Antibody variants against a Streptomyces cupin domain-containing protein

The starting design is an antibody Fv modelled against a cupin domain-containing protein from Streptomyces, with both chains touching the target. Nothing here was measured: the structures and all effects on binding are computed predictions.

Target sequence: MRVNTPGEADVFTTATGAMTSLATPSRGTSEVSAWTVHMPAHSRGPLHSVDREQVWLPLSGTLTIEVDGEDRSVAPGQAAILPAGEPRQIRTGEEAAEVVVCMANHCLATVTATGEVRQVPWTE

Starting design: VH: QVQLVQSGAEVKKPGASVKVSCKAFGYTFTDYFMHWVRQAPGQGLEWVGWIIIGSGETNYAQKFQGRVTMTRDTSISTAYMELSRLRSDDTAVYYCARGADPYISPRDIEYWGQGTMVTVSS VL: DIQMTQSPSSVSASVGDRVTIACRASQSIRIFLNWYQQRPGKAPQLLIYAASRLESGVPSRFSGSGSGTDFTLTINSLQPEDFATYYCQQALSDYVTFGGGTKLEIK

A model of the two together, with the target as the first chain:
Amino acid sequence: MRVNTPGEADVFTTATGAMTSLATPSRGTSEVSAWTVHMPAHSRGPLHSVDREQVWLPLSGTLTIEVDGEDRSVAPGQAAILPAGEPRQIRTGEEAAEVVVCMANHCLATVTATGEVRQVPWTE
Amino acid sequence: QVQLVQSGAEVKKPGASVKVSCKAFGYTFTDYFMHWVRQAPGQGLEWVGWIIIGSGETNYAQKFQGRVTMTRDTSISTAYMELSRLRSDDTAVYYCARGADPYISPRDIEYWGQGTMVTVSS
Amino acid sequence: DIQMTQSPSSVSASVGDRVTIACRASQSIRIFLNWYQQRPGKAPQLLIYAASRLESGVPSRFSGSGSGTDFTLTINSLQPEDFATYYCQQALSDYVTFGGGTKLEIK
């Protein structure tokens, strides 16, 4: 059994906020990855896809997730299941959000606007 | 086509300030990080800091805390770096450079401006 | 801050040679290591990200390897345009740092 405590090197600043690695392959997982996301109020992420299914579980604040042109709200106590390969955009409204995200180990993300494919640092 | 065009060379005296501009073309300016990196003559690359263009949030190398200010004017797609209390060892070429994907890899520095020479001489 | 140390500081080589350049981080940066090429009088250009992935448009004679603290850039069959200075850069920390550079000169 392993307990991971994140340090400064586990926090990744992005345009939509910060990701904190908790359980990832480099931190000892063999099957499943989990990290947290902090998104400030009035934030808008990119339209993007990931080649792994992800579960997004807000702990505080409400997310709006756009898929296929349709917005869906996800509040604390709910979970969003984001299919592999399906483009989505994640936004916050009046409140910042704290979210737990889970997926299988290893992913590649694709930015829809450019088609660029990259490894995702906080998931490894 | 992504392009970053910087302001012209500056000559300053010790104790003065300099403000370098960087105009962006060919992409959505507000989506990306802008890095500033300097290079003293004959020396290596030294990261000064970044600004998240959309939010205006900044992060500076410890060496420059209290002397550097990074700003932007989104209406003209222009980023700025101001360095105050200049000294002779601030003589360098200052580059603006756009981070890669702002959501995945903003610390991968993809596109660079042409550089702005700042000379500090007494 | 994470310190990045490059070796050698310079290397002389001929067109057609194979060259390797080393980069060492002061603590583990996992795979988050980038390589840049800077030709004389020009801005740097990204060559490799995530230790081993070639940036779009970079010739296949360039390759990167390593993880943790020790990384290598390899250039197979040097071309005249490859004589430049090469920098490594860690992309793990929000406080970005570069290596001191390796100047590749024509023998």

H: and L: mark heavy- and light-chain residues, and target residues have no prefix. Numbering runs sequentially along each chain.

H:F33, H:W50, H:I52, L:L92 and L:D94 line the target segment F12 to A15. CDR-H3 forms a backbone hydrogen bond with A15 and extends to P46, A109, V111 and V120. H:D108, H:E110 and L:E55 form salt bridges with R118. Each design is compared with the parent sequence, meaning the best so far, and only an improvement is carried forward.

Q: What does H:I52L/Y103I/E110N do?

A: Predicted affinity falls. H:L52 still meets A15, and H:I103 trades G45 for T14. H:N110 gives up the salt bridge to R118, and H:S105 loses its hydrogen bond there too. Weaker pairing with this arginine may contribute, but no substitution is isolated.

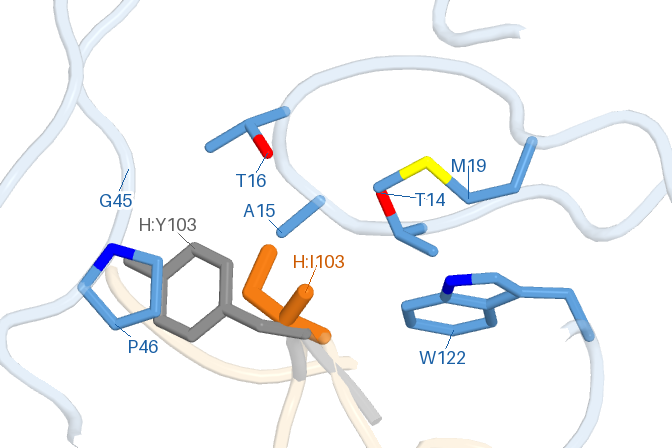
H:Y103I near A15, T16 and P46, with the old side chain gray, the new one orange and target residues blue. Only one of the repeated predictions is pictured each time, with dashes for its possible hydrogen bonds; only those that persist from model to model count as bonds in the text.

Q: How does H:F33A/S105A with L:I31S compare?

A: Predicted affinity is about unchanged. H:A33 no longer reaches T13 to A15, H:A105 replaces a hydrogen bond to R118 with packing, and L:S31 remains peripheral. New contact between H:I52 and T13 may partly compensate.

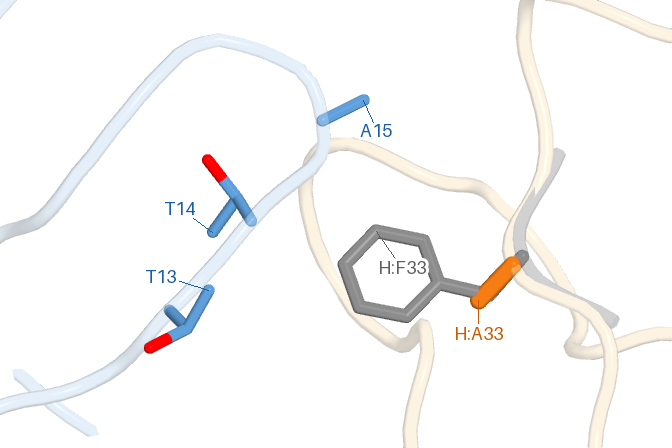
H:F33A beside T13, T14 and A15.

Q: What follows from H:P102V with L:F32Y?

A: This is expected to be a much weaker binder. In the parent sequence, H:P102 makes the backbone hydrogen bond to A15 and L:F32 rests against P121. Proline may hold the loop in shape, but the variant cannot be placed reliably, so the cause is uncertain.

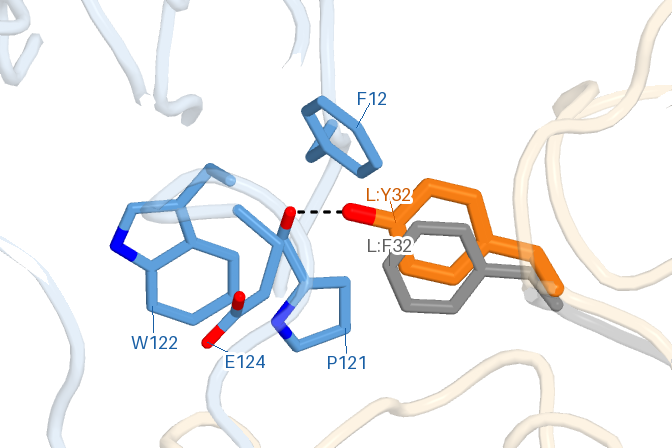
L:F32Y with F12, P121, W122 and E124.

Q: And H:F33V/D108W?

A: Predicted affinity falls sharply, and the model finds no dependable binding arrangement. H:F33 previously covered T13 to A15, while H:D108 paired with R118. Since an earlier design tolerates alanine at H:33, suspicion leans toward replacing the small acid with bulky tryptophan.

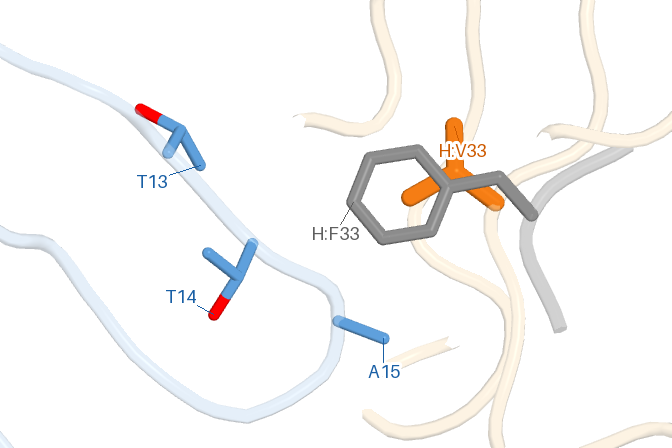
H:F33V beside T13, T14 and A15.

Q: What happens with H:Y103H/I104F?

A: The pair is predicted to stabilize the complex and enters the parent sequence. H:H103 keeps G45 and P46 but releases A15 and T16. Where H:I104 touched A109 and V120, H:F104 also reaches P46, H48, V111, R118 and W122. The larger ring probably fills this mostly nonpolar patch better, though histidine may share the credit.

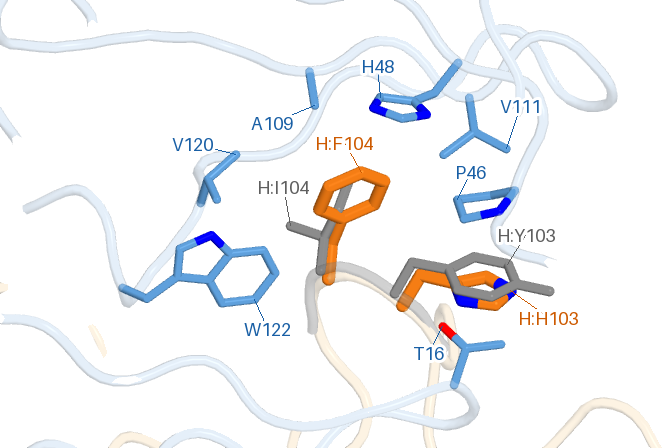
H:Y103H/I104F among P46, H48, A109, V111, V120 and W122.

Q: How does H:F104I with L:Q27I fare?

A: It is expected to be a weaker binder. The broad packing at H:104 shrinks to R118 alone, while L:27 only grazes A9 before and after. That points to the missing phenylalanine as the likely cause.

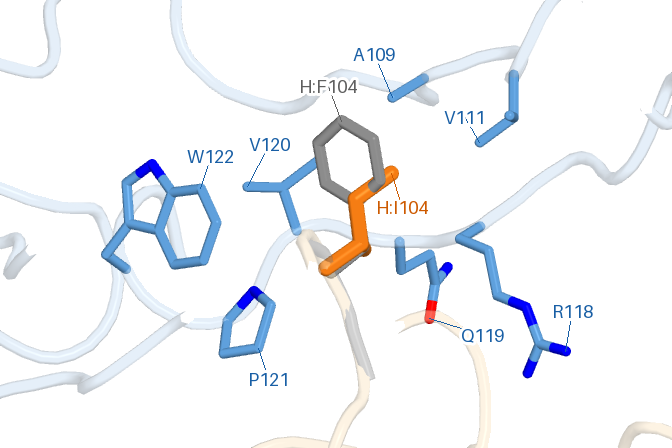
H:F104I with A109, V111, R118, V120 and W122.

Q: What is the effect of H:D101S alone?

A: It is predicted to destabilize the complex. Serine removes a negative charge near E116 and just brushes R118. Relieving repulsion would ordinarily help, so these contacts do not explain the result.

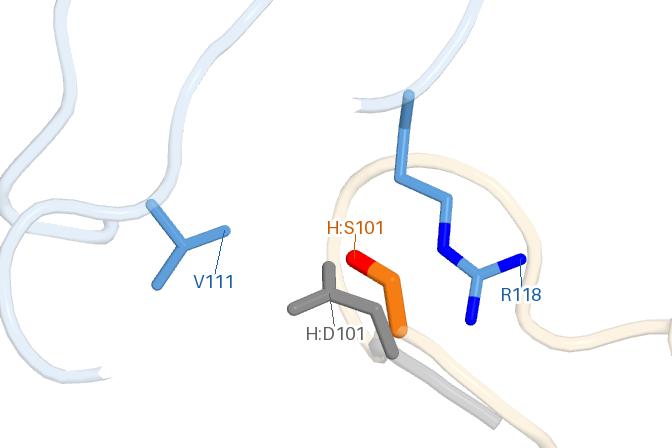
H:D101S near V111 and R118.

Q: What about H:D31N/F104I/R107S?

A: Predicted affinity falls steeply. H:I104 retains only A109 and R118, H:S107 loses arginine's hydrogen bond to the T13 backbone, and H:31 stays at the fringe of A15. Loosening separate parts of the interface together may account for the size of the drop.

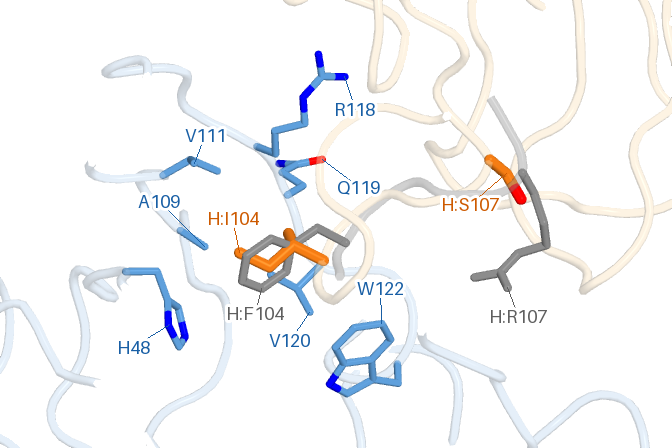
H:F104I/R107S with H48, A109, V111, R118 and W122.

Q: What does the framework substitution L:Y49L do?

A: Predicted affinity rises, and leucine joins the parent sequence. Tyrosine only skimmed R118, and leucine makes no lasting target contact, while L:R53 now lies near the like-charged R118. The contacts offer no clear reason for the gain.

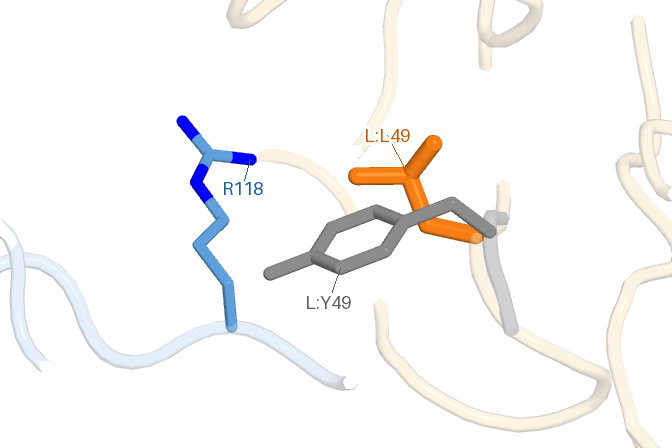
L:Y49L near R118.

Q: How does H:I52W with L:L92S compare?

A: Predicted affinity holds roughly level. Tryptophan turns a glancing contact with A15 into packing, whereas serine gives up most of leucine's contact with F12. Gains and losses may cancel.

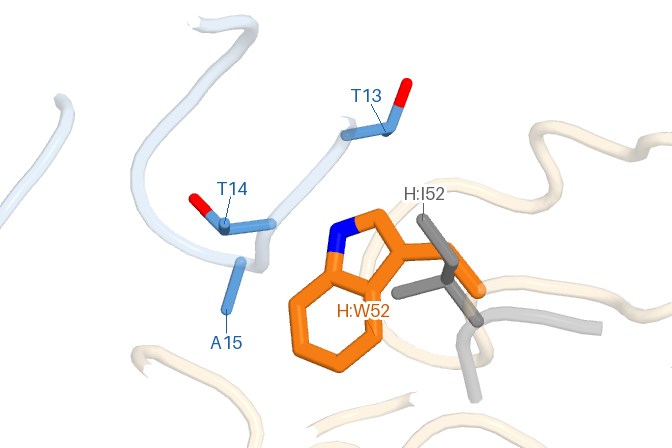
H:I52W beside T13, T14 and A15.

Q: What follows from H:G54N/H103Y/F104I?

A: The design is expected to be a weaker binder. H:54 stays off the target, and H:Y103 adds A15 and T16, but H:I104 loses P46, H48, V120 and W122. Tyrosine's extra reach and a regained salt bridge from H:E110 to R118 apparently cannot replace the ring at H:104.

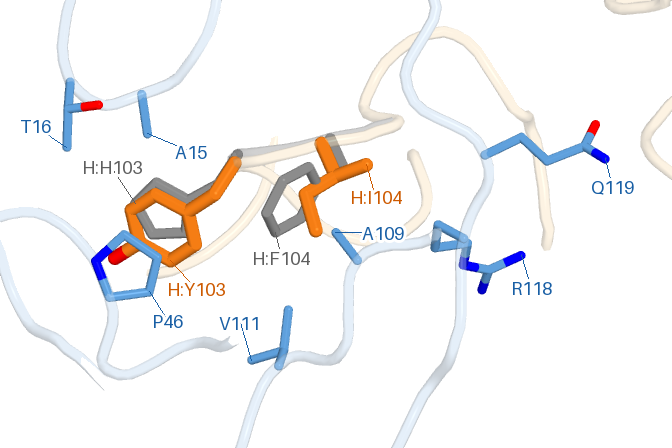
H:H103Y/F104I with A15, T16, P46, A109, V111 and R118.

Q: What happens with L:R30F/I31S/L49Y?

A: This is expected to be a stronger binder and becomes the parent sequence. L:R30 made hydrogen bonds to S26 and the backbone of P121 and E124, but sat near the positive R27. L:F30 lies against S26 and E124 without that repulsion. L:S31 eases away from Q119, and the restored L:Y49 hydrogen-bonds to E116. Elsewhere, H:D108 regains its salt bridge to R118, while H:F104 loses V120 and W122.

Charge relief at L:30 is a plausible contributor, but the substitutions cannot be separated. Tyrosine's role is especially unclear, since removing it helps in the earlier background.

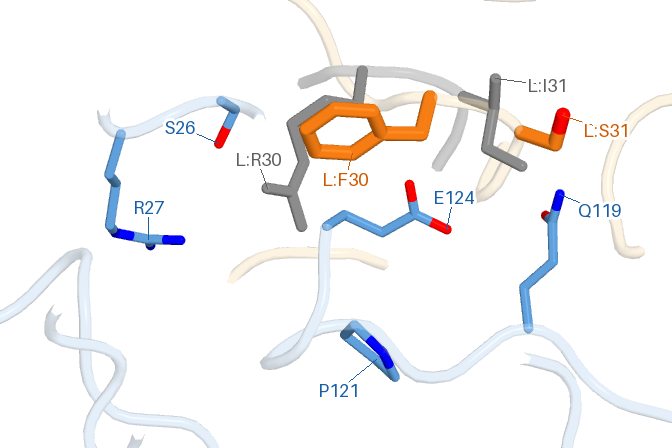
L:R30F/I31S with S26, R27, Q119, P121 and E124.

Q: What is the effect of L:R53L alone?

A: Predicted affinity scarcely moves. Arginine's hydrogen bond to the V117 backbone disappears, and leucine supplies no replacement contact. The bond seems to add little, perhaps because water can satisfy the same groups.

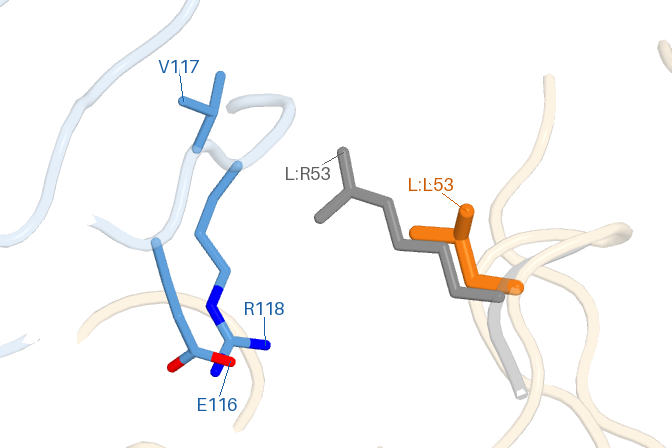
L:R53L near E116, V117 and R118.

Q: How does H:F33I with L:S31L fare?

A: The pair is predicted to destabilize the complex severely. H:I33 keeps T14 and A15 but loses T13, L:L31 presses against Q119, and H:H103 rearranges its contacts. These changes do not readily explain so large a loss, given that other designs accommodate alanine at H:33 or isoleucine at L:31.

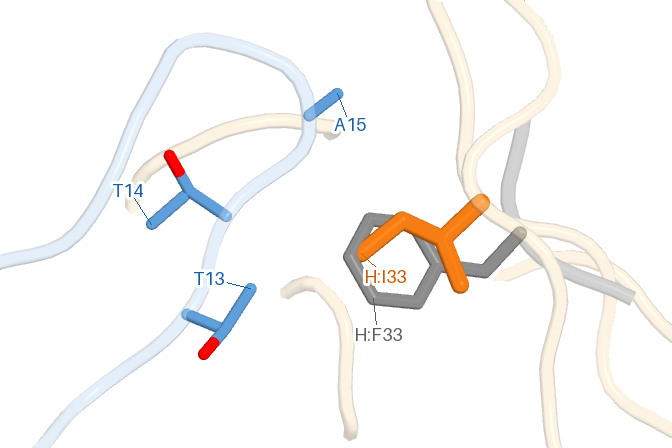
H:F33I beside T13, T14 and A15.

Q: What does L:S31G do?

A: The complex is predicted to be about as stable as before. Glycine, like serine, hardly meets Q119, suggesting that the serine side chain is dispensable.

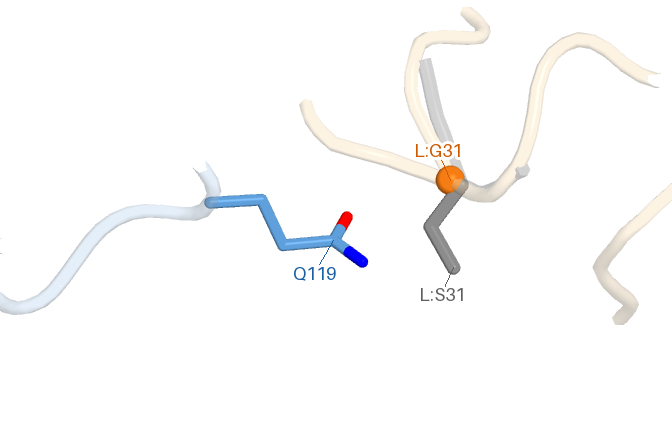
L:S31G near Q119.

Q: What about H:R107T with L:F32N/Y95F?

A: Predicted affinity falls a long way. H:T107 loses the hydrogen bond to the T13 backbone. L:N32 exchanges aromatic packing against Q119 and P121 for a hydrogen bond to E124, while L:F95 keeps tyrosine's contact with E8. The changes at H:107 and L:32 are the likelier causes, though neither is tested alone.

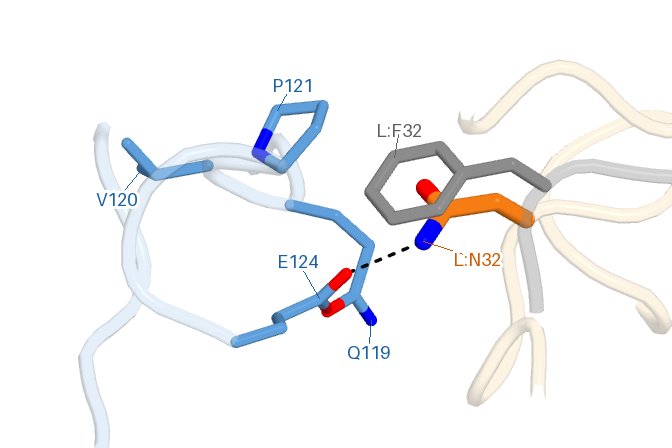
L:F32N with Q119, V120, P121 and E124.

The best design overall carries H:Y103H/I104F and L:R30F/I31S, and is expected to be a much stronger binder than the start.

Final design: VH: QVQLVQSGAEVKKPGASVKVSCKAFGYTFTDYFMHWVRQAPGQGLEWVGWIIIGSGETNYAQKFQGRVTMTRDTSISTAYMELSRLRSDDTAVYYCARGADPHFSPRDIEYWGQGTMVTVSS VL: DIQMTQSPSSVSASVGDRVTIACRASQSIFSFLNWYQQRPGKAPQLLIYAASRLESGVPSRFSGSGSGTDFTLTINSLQPEDFATYYCQQALSDYVTFGGGTKLEIK

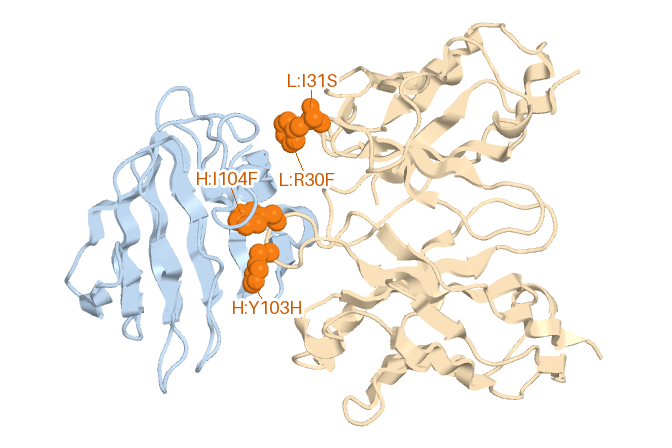
The final complex, with the target pale blue, the binder pale orange and side chains that differ from the start as orange spheres.

The predictions most consistently favor phenylalanine at H:104, set against P46, H48, A109, V111 and R118, with H:H103 alongside. They also favor keeping the hydrogen bonds from H:P102 and H:R107 to the backbone of A15 and T13, and acidic residues such as H:D108 around R118. On the light chain, the preferred design places phenylalanine at L:32 against P121 and an uncharged ring at L:30 near S26. Most of this evidence comes from combined substitutions. H:W50 and L:D94 also meet T13 but are never varied.

Serine or glycine suits L:31, and L:53 tolerates leucine. The predictions argue against isoleucine at H:104, serine at H:101, and combinations that put valine or isoleucine at H:33, shorten H:R107 or replace L:F32.